# Mutations in a minibinder directed at the EbsC YbaK protein

The surface that the binder covered on the EbsC YbaK protein of Lactobacillaceae combined a hydrophobic, leucine-rich patch with an accessible stretch of strand backbone, bordered by loops carrying several arginines. The binder was a largely helical miniprotein of 80 residues. All structures and binding effects described here were computed, and none was measured.

Target sequence: MSLIDLKNELSYHRLKDRYLDLPATGATVNEAAEVLHVDPDAIAKSLVLNVNQQPIVIVLSDNARLDNHRFKDEFQIRPRLLSPNAVQRETGYPVGGVNPIGLENDLPVYFDTSLKGLEWLYPAAGDEYHALKLTLDELSELSHPVRWVAVSK

Starting binder sequence: NNFDYFPAPEMRKQVAETRRYVRDLAKRRGFSKKERAEIEAKFDRLEALSDKKLYLTWFDFLQDLVEQYPGLSALITHPN

The predicted pose of the binder on its target:
């Protein structure tokens, strides 16, 4: 299961303390940012999209919006979100809990340039009650992105 | 001259599945009756679109929805 693989990867890299519990209340991004005392830009979202029937994962700042034109320039096709059930099947995480670490099917991971300049990133960690606290270098080491892309606005 | 059409029945099924997920999520997050009705009306208008318009609009609709209702952010697979 992807959550078990996530925890194993964190432990192997001596990062177990980077798995954070969030309060049960305040489950929005803005509420999470307030509880964590961080800029909402540092909340990282992971979009699971089909490119010619190949699921991929794009990680970007929560304040960034995926841009259809830039995405098409990069991947040669319009972005297509997966359904909630397909996200869980392909990644091993439920919708709302996806991060690029421990993915069930070794999906290609891309980092959007909206992540550049952020010291700390806070991706989801398997459900709406947990988050990761990682530097960009740590996230890259654990998720092995294919490349950087500029697909947001 | 873009030929990456999503098959219309499959797309409509995905929209319906997502709508049910959104309905359940809005309830879990304590959205008001008024807010839930507004979200349902947005989906009613979306589902009334032709297959071509729906295909061109669906992804942006989801991004707009989460921007207007941050409590639905789980739709785009990030914390909370």
């Amino acid at each position: 299961m992807s959550l078990i693989d996530l925890k194993n990867e964190l432990s192997y890299h001596r990062l177990k303390d980077r798995y954070l519990d969030l309060p049960a209340t305040g489950a929005t991004v803005n509420e999470a940012a307030e509880v964590l005392h961080v800029d909402p830009d540092a909340i990282a979202k992971s979009l699971v999209l089909n490119v010619n029937q190949q699921p991929i994962v794009i990680v970007l700042s929560d304040n960034a919006r995926l841009d259809n034109h830039r995405f098409k320039d990069e991947f040669q096709i319009r972005p297509r979100l997966l359904s909630p059930n397909a996200v869980q099947r392909e990644t091993g995480y439920p919708v709302g809990g996806v991060n690029p670490i421990g993915l069930e099917n070794d999906l290609p991971v891309y980092f959007d340039t909206s992540l550049k300049g952020l010291e700390w990133l806070y991706p989801a960690a398997g459900d709406e009650y947990h988050a990761l606290k990682l530097t960009l270098d740590e996230l890259s080491e654990l998720s092995h992105p294919v490349r950087w892309v500029a697909v947001s606005k | 001259n873009n030929f990456d059409y999503f098959p219309a029945p499959e797309m409509r099924k995905q929209v319906a599945e997502t709508r049910r997920y959104v309905r359940d999520l809005a309830k879990r997050r304590g959205f008001s009756k008024k807010e839930r009705a507004e979200i349902e009306a947005k989906f009613d208008r979306l589902e009334a679109l032709s297959d071509k318009k729906l295909y061109l609009t669906w992804f942006d609709f989801l991004q707009d929805l989460v921007e207007q209702y941050p409590g639905l952010s789980a739709l785009i697979t990030h914390p909370n």

In the starting model, the binder's first helix lay against target Ser83, Pro84 and Asn85. Its third helix placed Phe59 among target leucines and surrounded target Arg65 with acidic side chains, while its C-terminal loop paired with the backbone of target Ser46. Each design was made from, and compared with, the best sequence up to that point, called the parent sequence.

## Phe6 to Tyr

Mutating Phe6 to Tyr was predicted to be tolerated, without benefit, and was not retained. In the binder's N-terminal loop, phenylalanine had rested against target Arg80, whereas tyrosine found no stable partner. That contact apparently contributed little.

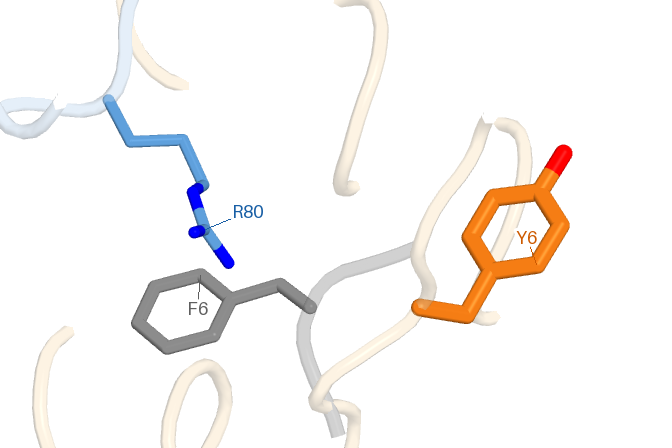
Phe6 to Tyr near target Arg80, with the old side chain in gray, the new one in orange and the target in blue. Each close-up shows one of several predicted models, with close polar atoms joined by dashes; the text goes by what most predictions agree on, which may be fewer bonds.

## Thr77 to Gly

With Thr77 to Gly, the design was predicted to bind far more tightly, and it became the parent sequence. This C-terminal loop position kept its backbone hydrogen bond to target Ser46 but gave up its packing on target Val98, while binder His78 gained packing against target Asp62. Removing a β-branched side chain, which restricts the backbone, may have let the loop settle more comfortably along the strand.

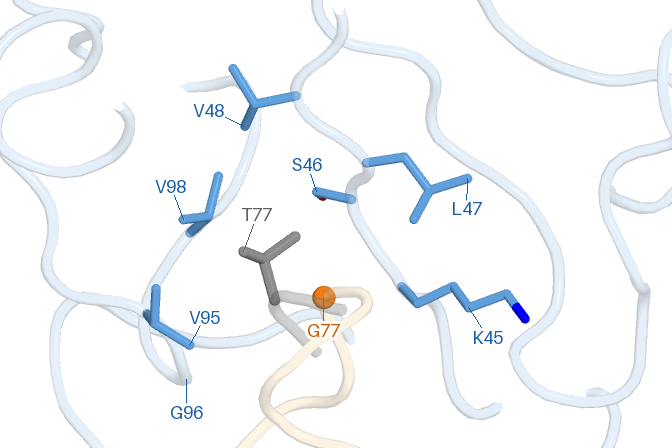
Thr77 to Gly, with target Ser46, Gly96, Val98 and their neighbours.

## Ile76 to Leu

Ile76 to Leu left predicted binding about the same and was not kept. In the new parent sequence, this loop isoleucine only grazed target Lys45, Leu47 and Leu81. Leucine packed against target Leu47, but losses elsewhere, including the contact between binder Leu62 and target Leu81, may have offset the gain.

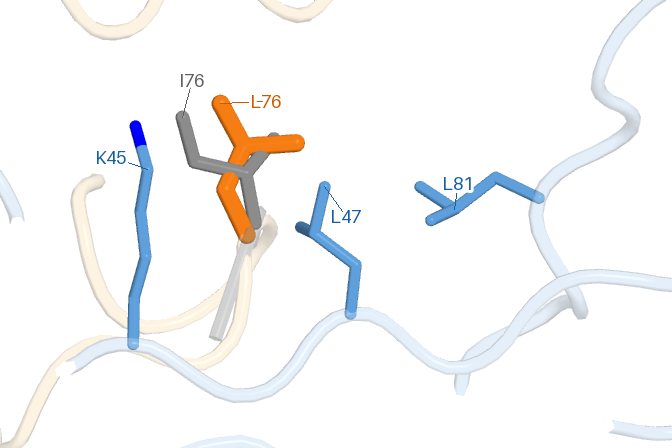
Ile76 to Leu beside target Lys45, Leu47 and Leu81.

## Asp60 to Lys, Gln63 to Met and His78 to Met

Combining Asp60 to Lys, Gln63 to Met and His78 to Met gave a far poorer predicted binder, which was discarded. In the parent sequence, Asp60 and Gln63 of the third helix engaged target Arg65 and hydrogen-bonded to target Asn68 and the Leu66 backbone, respectively. In the loop, binder His78 hydrogen-bonded to target Asp62. The variant could not be placed reliably on the target. Lost polar bonds and a positive charge beside an arginine were plausible causes, though their effects could not be separated.

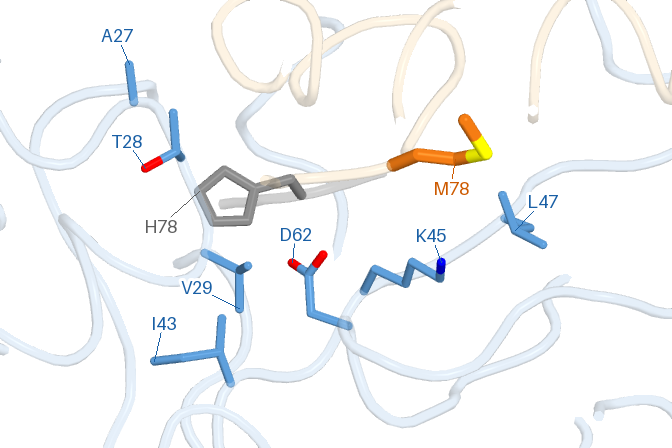
His78 to Met, with the variant laid onto the earlier design's pose, near target Val29, Lys45 and Asp62.

## Glu17 to Gln, Glu67 to Trp and Gly71 to Ile

Together, Glu17 to Gln, Glu67 to Trp and Gly71 to Ile were predicted to be severely damaging and were dropped. Binder Glu17 had hydrogen-bonded to target Ser83 and Asn85, Glu67 had formed a salt bridge with target Arg65, and Gly71 had skimmed target Ala27 and Thr28. Tryptophan cannot form that bridge, but without a dependable model of the complex no single mutation could be blamed.

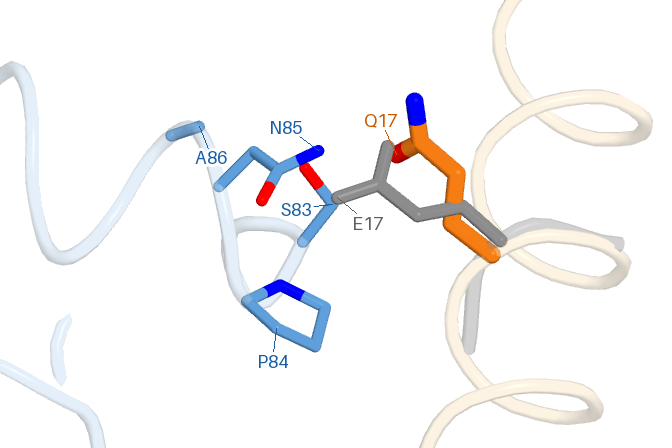
Glu17 to Gln, with the variant superimposed on the earlier design's pose, beside target Ser83, Pro84, Asn85 and Ala86.

## Gln14 to Met

The design carrying Gln14 to Met was predicted to bind more weakly and was set aside. Both side chains packed from the first helix onto target Ser83, and binder Arg28 even gained a salt bridge to target Glu128. The contacts did not explain the decline, although a hydrophobic residue may have suited this polar spot less well.

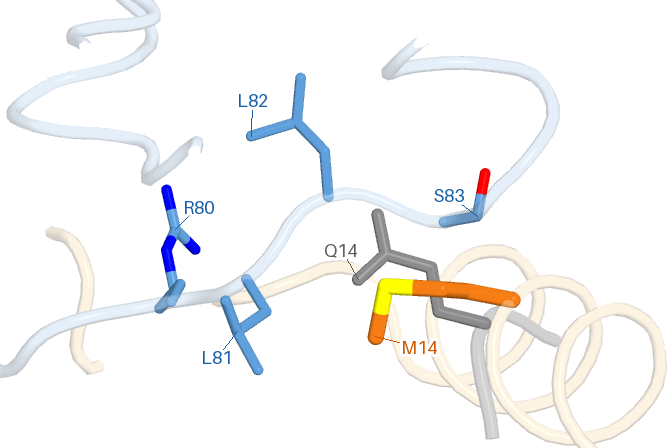
Gln14 to Met alongside target Arg80, Leu81, Leu82 and Ser83.

## Asp60 to Trp and Ile76 to Asp

Pairing Asp60 to Trp with Ile76 to Asp produced a much poorer predicted binder, and the parent sequence stood. No trustworthy binding arrangement emerged. Tryptophan removed an acidic partner of target Arg65, while aspartate introduced charge at a position that had faced target Leu47 and Leu81. Either could have been costly.

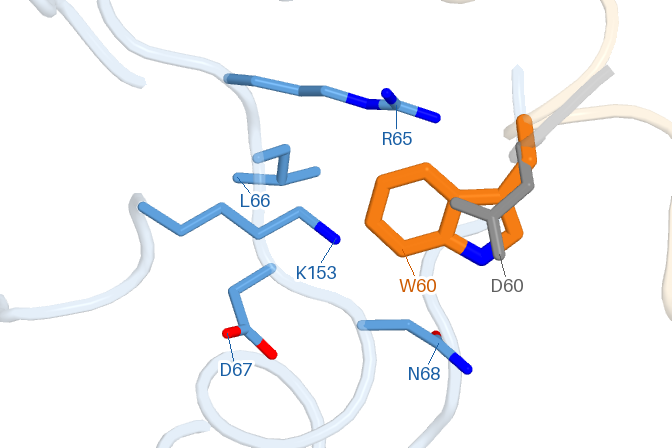
Asp60 to Trp, with target Arg65, Leu66, Asp67 and Asn68.

## Gly71 to Ile

On its own, Gly71 to Ile was predicted to be highly damaging and was rejected. Like glycine, isoleucine made only glancing contact with target Thr28, so the interface offered little explanation. The binder's loop may have needed a backbone conformation that glycine adopts readily and isoleucine does not. This mutation could also have accounted for much of the loss in the earlier triple mutant containing it.

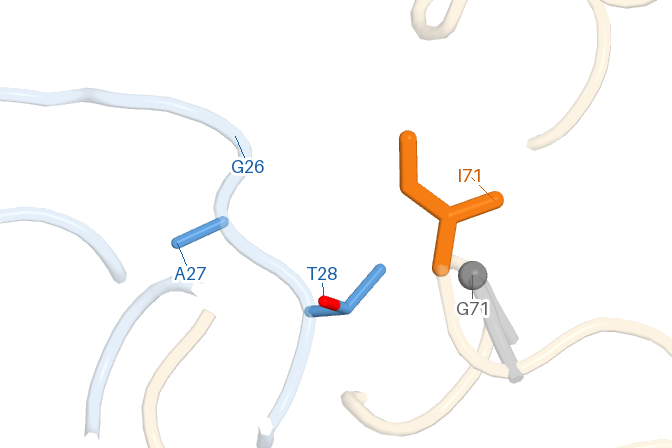
Gly71 to Ile next to target Gly26, Ala27 and Thr28.

## Tyr21 to Phe, Arg29 to Gln and Leu56 to Ile

The design with Tyr21 to Phe, Arg29 to Gln and Leu56 to Ile was predicted to bind worse and was not carried forward. Binder Phe21 still lay on target Pro84 and Val95, and Ile56 on target Arg78, but Gln29 scarcely reached target Ala27, against which arginine had packed. This suggested position 29 as the cause without establishing it.

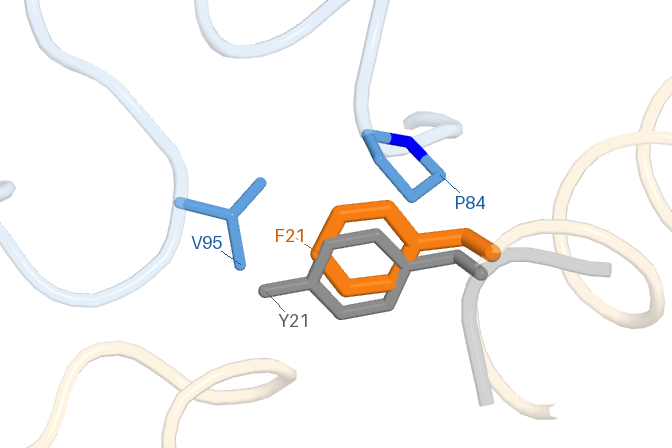
Tyr21 to Phe with target Pro84 and Val95.

## Arg29 to Leu

Arg29 to Leu yielded a far poorer predicted binder, leaving the parent sequence unchanged. Leucine lost the contact with target Ala27, and further along the first helix, binder Glu17 lost some of its contacts with target Pro84 and Asn85. The long, charged arginine, which had paired with target Glu128 in the starting model, may have helped to position this helix.

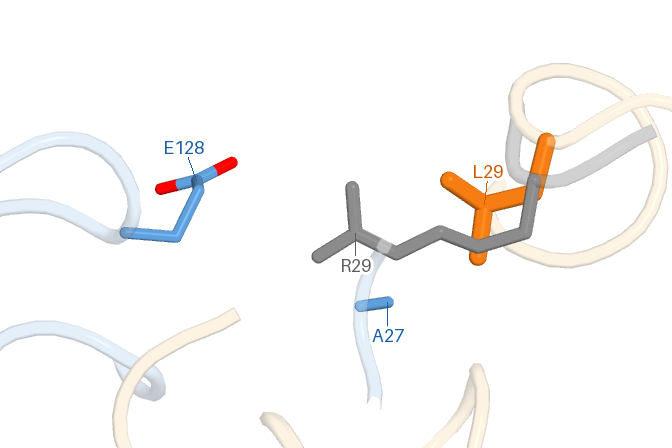
Arg29 to Leu with target Ala27 and Glu128.

## Glu17 to Asp and Tyr21 to Phe

Glu17 to Asp with Tyr21 to Phe was predicted to be tolerated, but brought no gain and was not adopted. The shorter aspartate lost the hydrogen bonds to target Ser83 and Asn85, while phenylalanine preserved the packing on target Pro84 and Val95. Neither those bonds nor the tyrosine hydroxyl appeared essential, although a new hydrogen bond from binder Ser73 to the backbone of target Ala27 may have compensated.

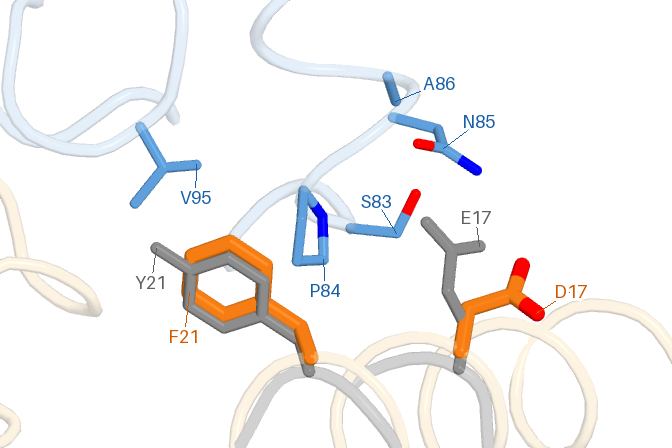
Glu17 to Asp and Tyr21 to Phe, with target Ser83, Pro84, Asn85 and Val95.

## Pro79 to Met

After mutation of Pro79 to Met, the design was predicted to bind more weakly, so proline stayed. Both residues packed on target Ile43, but methionine exchanged target Pro123 and Ala124 for Ala32 and Ala131. The compact proline ring perhaps fitted better, or usefully stiffened the end of the loop.

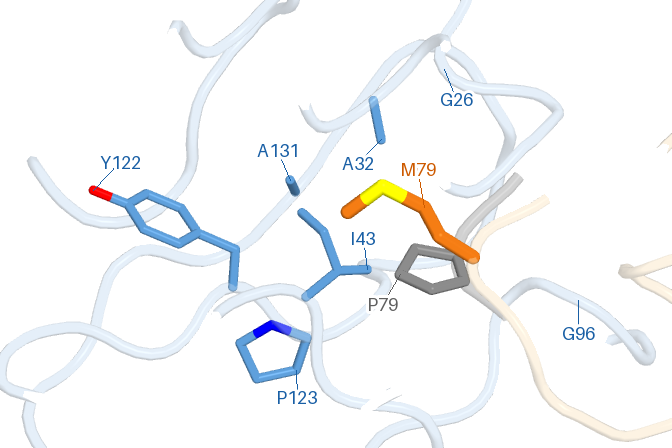
Pro79 to Met among target Ala32, Ile43, Pro123 and Ala131.

## Tyr5 to Gly, Phe6 to Tyr and Ile76 to Leu

The combination of Tyr5 to Gly, Phe6 to Tyr and Ile76 to Leu was predicted to be advantageous, and all three entered the parent sequence. Neither N-terminal aromatic had held a lasting contact in the preceding parent. Now Gly5 lightly touched target Gln53 and Arg80, Tyr6 packed on target Arg80, and Leu76 met target Leu47. The backbone of binder Leu56 also gained a hydrogen bond to target Arg78. Because Tyr6 and Leu76 had each been neutral alone, the benefit presumably arose from Gly5 or from the combination.

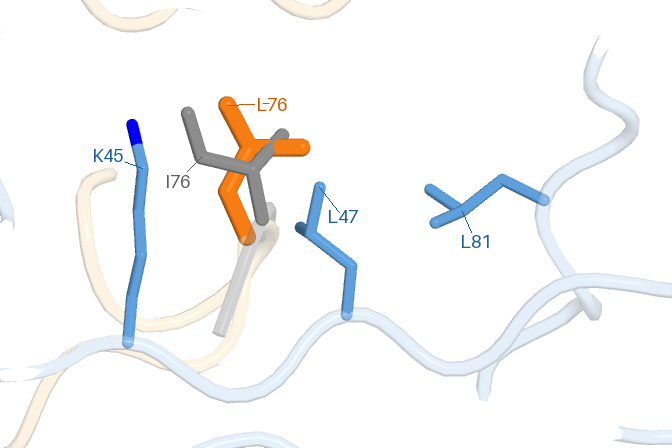
Ile76 to Leu, shown with target Lys45, Leu47 and Leu81.

## Glu17 to Asp, His78 to Leu and Pro79 to Phe

Introducing Glu17 to Asp, His78 to Leu and Pro79 to Phe made a poorer predicted binder, which was not kept. Binder Asp17 again lost its hold on the target, and Leu78 retained the histidine's packing but not its hydrogen bond to target Asp62. Binder Phe79 covered more surface than proline, reaching target Gly26, Ala32 and Ala131. The wider hydrophobic contact apparently did not outweigh the loss of polar bonds or loop rigidity.

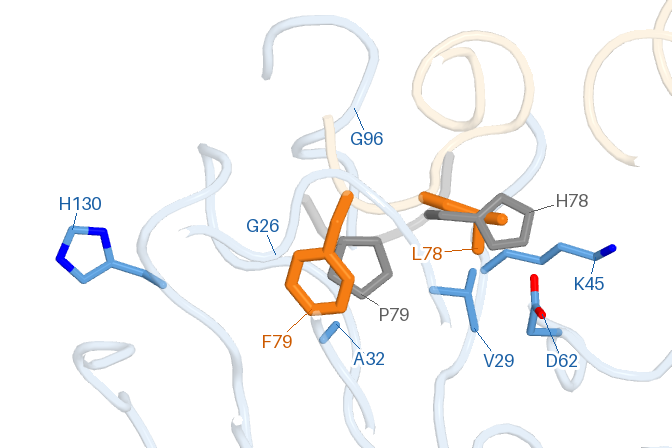
Pro79 to Phe and His78 to Leu, with target Gly26, Val29, Ala32, Lys45 and Asp62.

## Gln14 to Asp

Gln14 to Asp gave a better predicted binder and was carried forward. Aspartate kept the packing on target Ser83, and binder Glu10, a helical turn away, gained a salt bridge to target Arg80. Taken with the methionine result, this suggested that a short acidic side chain suited the positively charged neighbourhood.

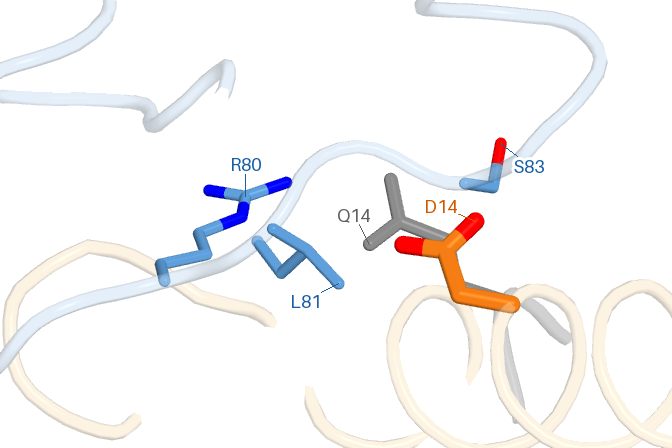
Gln14 to Asp near target Arg80, Leu81 and Ser83.

## Leu62 to Gln and Ser73 to Lys

With Leu62 to Gln and Ser73 to Lys, the design was predicted to bind more tightly and became the parent sequence. In the binder's third helix, Gln62 packed on target Leu81, which leucine had hardly reached. In its loop, Ser73 had only brushed target Val29, whereas lysine formed salt bridges with target Glu31 and Asp62. This charge pairing was an attractive explanation, but neither mutation was examined alone.

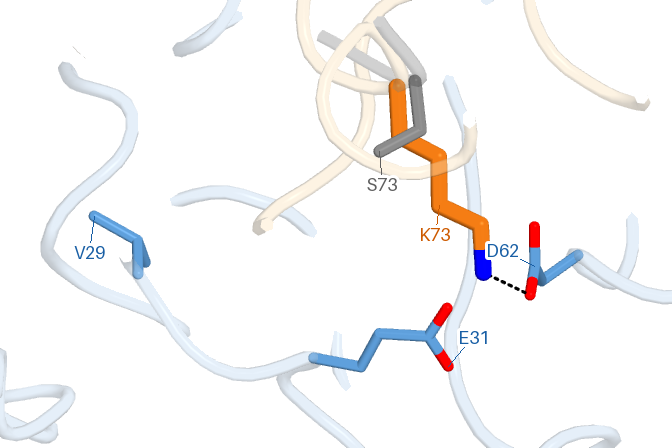
Ser73 to Lys with target Val29, Glu31 and Asp62.

## Leu76 to Met and Gly77 to Asn

Leu76 to Met with Gly77 to Asn was predicted to bind about as well as the parent sequence and did not replace it. Methionine packed on target Leu47 and Leu81 and took over the backbone pairing with target Ser46. Asparagine hydrogen-bonded to the backbone of target Ser46 and Gly96 and touched target Val98. Position 77 could thus accommodate a side chain in this setting, suggesting that threonine's drawback had been its branching more than its size.

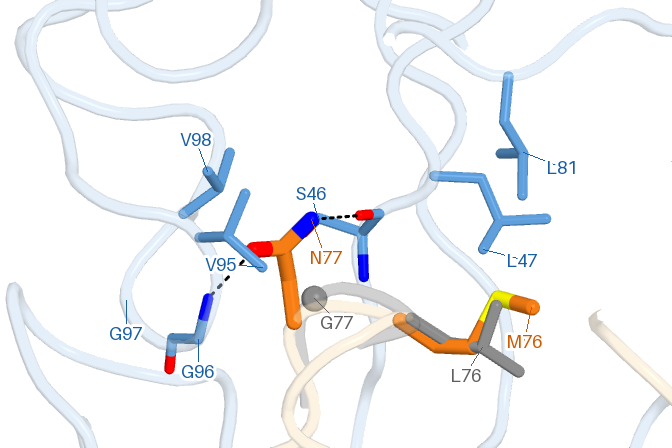
Gly77 to Asn and Leu76 to Met, with target Ser46, Leu47, Leu81, Gly96 and Val98.

## The retained mutations and what the predictions favored

The best design carried Tyr5 to Gly, Phe6 to Tyr, Gln14 to Asp, Leu62 to Gln, Ser73 to Lys, Ile76 to Leu and Thr77 to Gly. It was predicted to bind far better than the starting sequence, with a confidently modelled interface.

Final binder sequence: NNFDGYPAPEMRKDVAETRRYVRDLAKRRGFSKKERAEIEAKFDRLEALSDKKLYLTWFDFQQDLVEQYPGLKALLGHPN

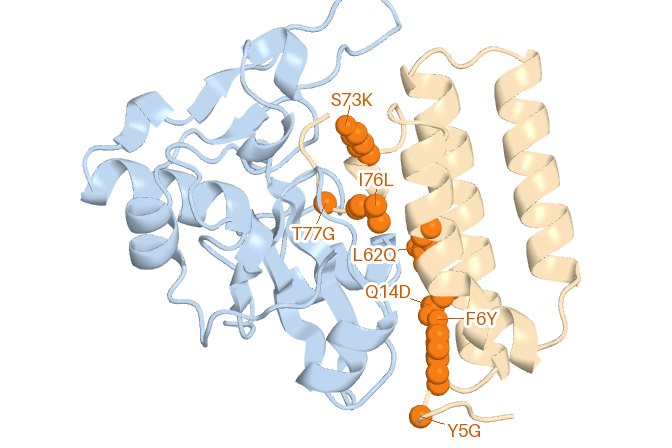
The whole final complex, with the target in pale blue, the binder in pale orange and side chains that differ from the start as orange spheres.

The predictions favored a binder whose charges complemented the target's. Binder Asp60, Asp64 and Glu67 surrounded target Arg65, and acidic residues at positions 10 and 14 suited the region around target Arg80. Binder Arg28 and Arg29 met target Glu128, while Lys73 bridged target Glu31 and Asp62. Hydrophobic packing came from an aromatic ring at position 21 on target Pro84 and Val95, from Phe59 on target Leu66, Pro79 and Leu81, and from leucine or methionine at position 76 on target Leu47. Phe59 was never mutated, so its importance was inferred from structure alone.

In the binder's C-terminal loop, the predictions favored glycine at 71, glycine or possibly asparagine at 77, a hydrogen-bonding histidine at 78 and proline at 79. Single mutations argued against β-branched residues at 71 and 77, leucine at 29, and methionine at 14 or 79. Replacing Asp60 or His78, or placing a charge at 76, also appeared unfavorable, although that evidence came only from combined mutations.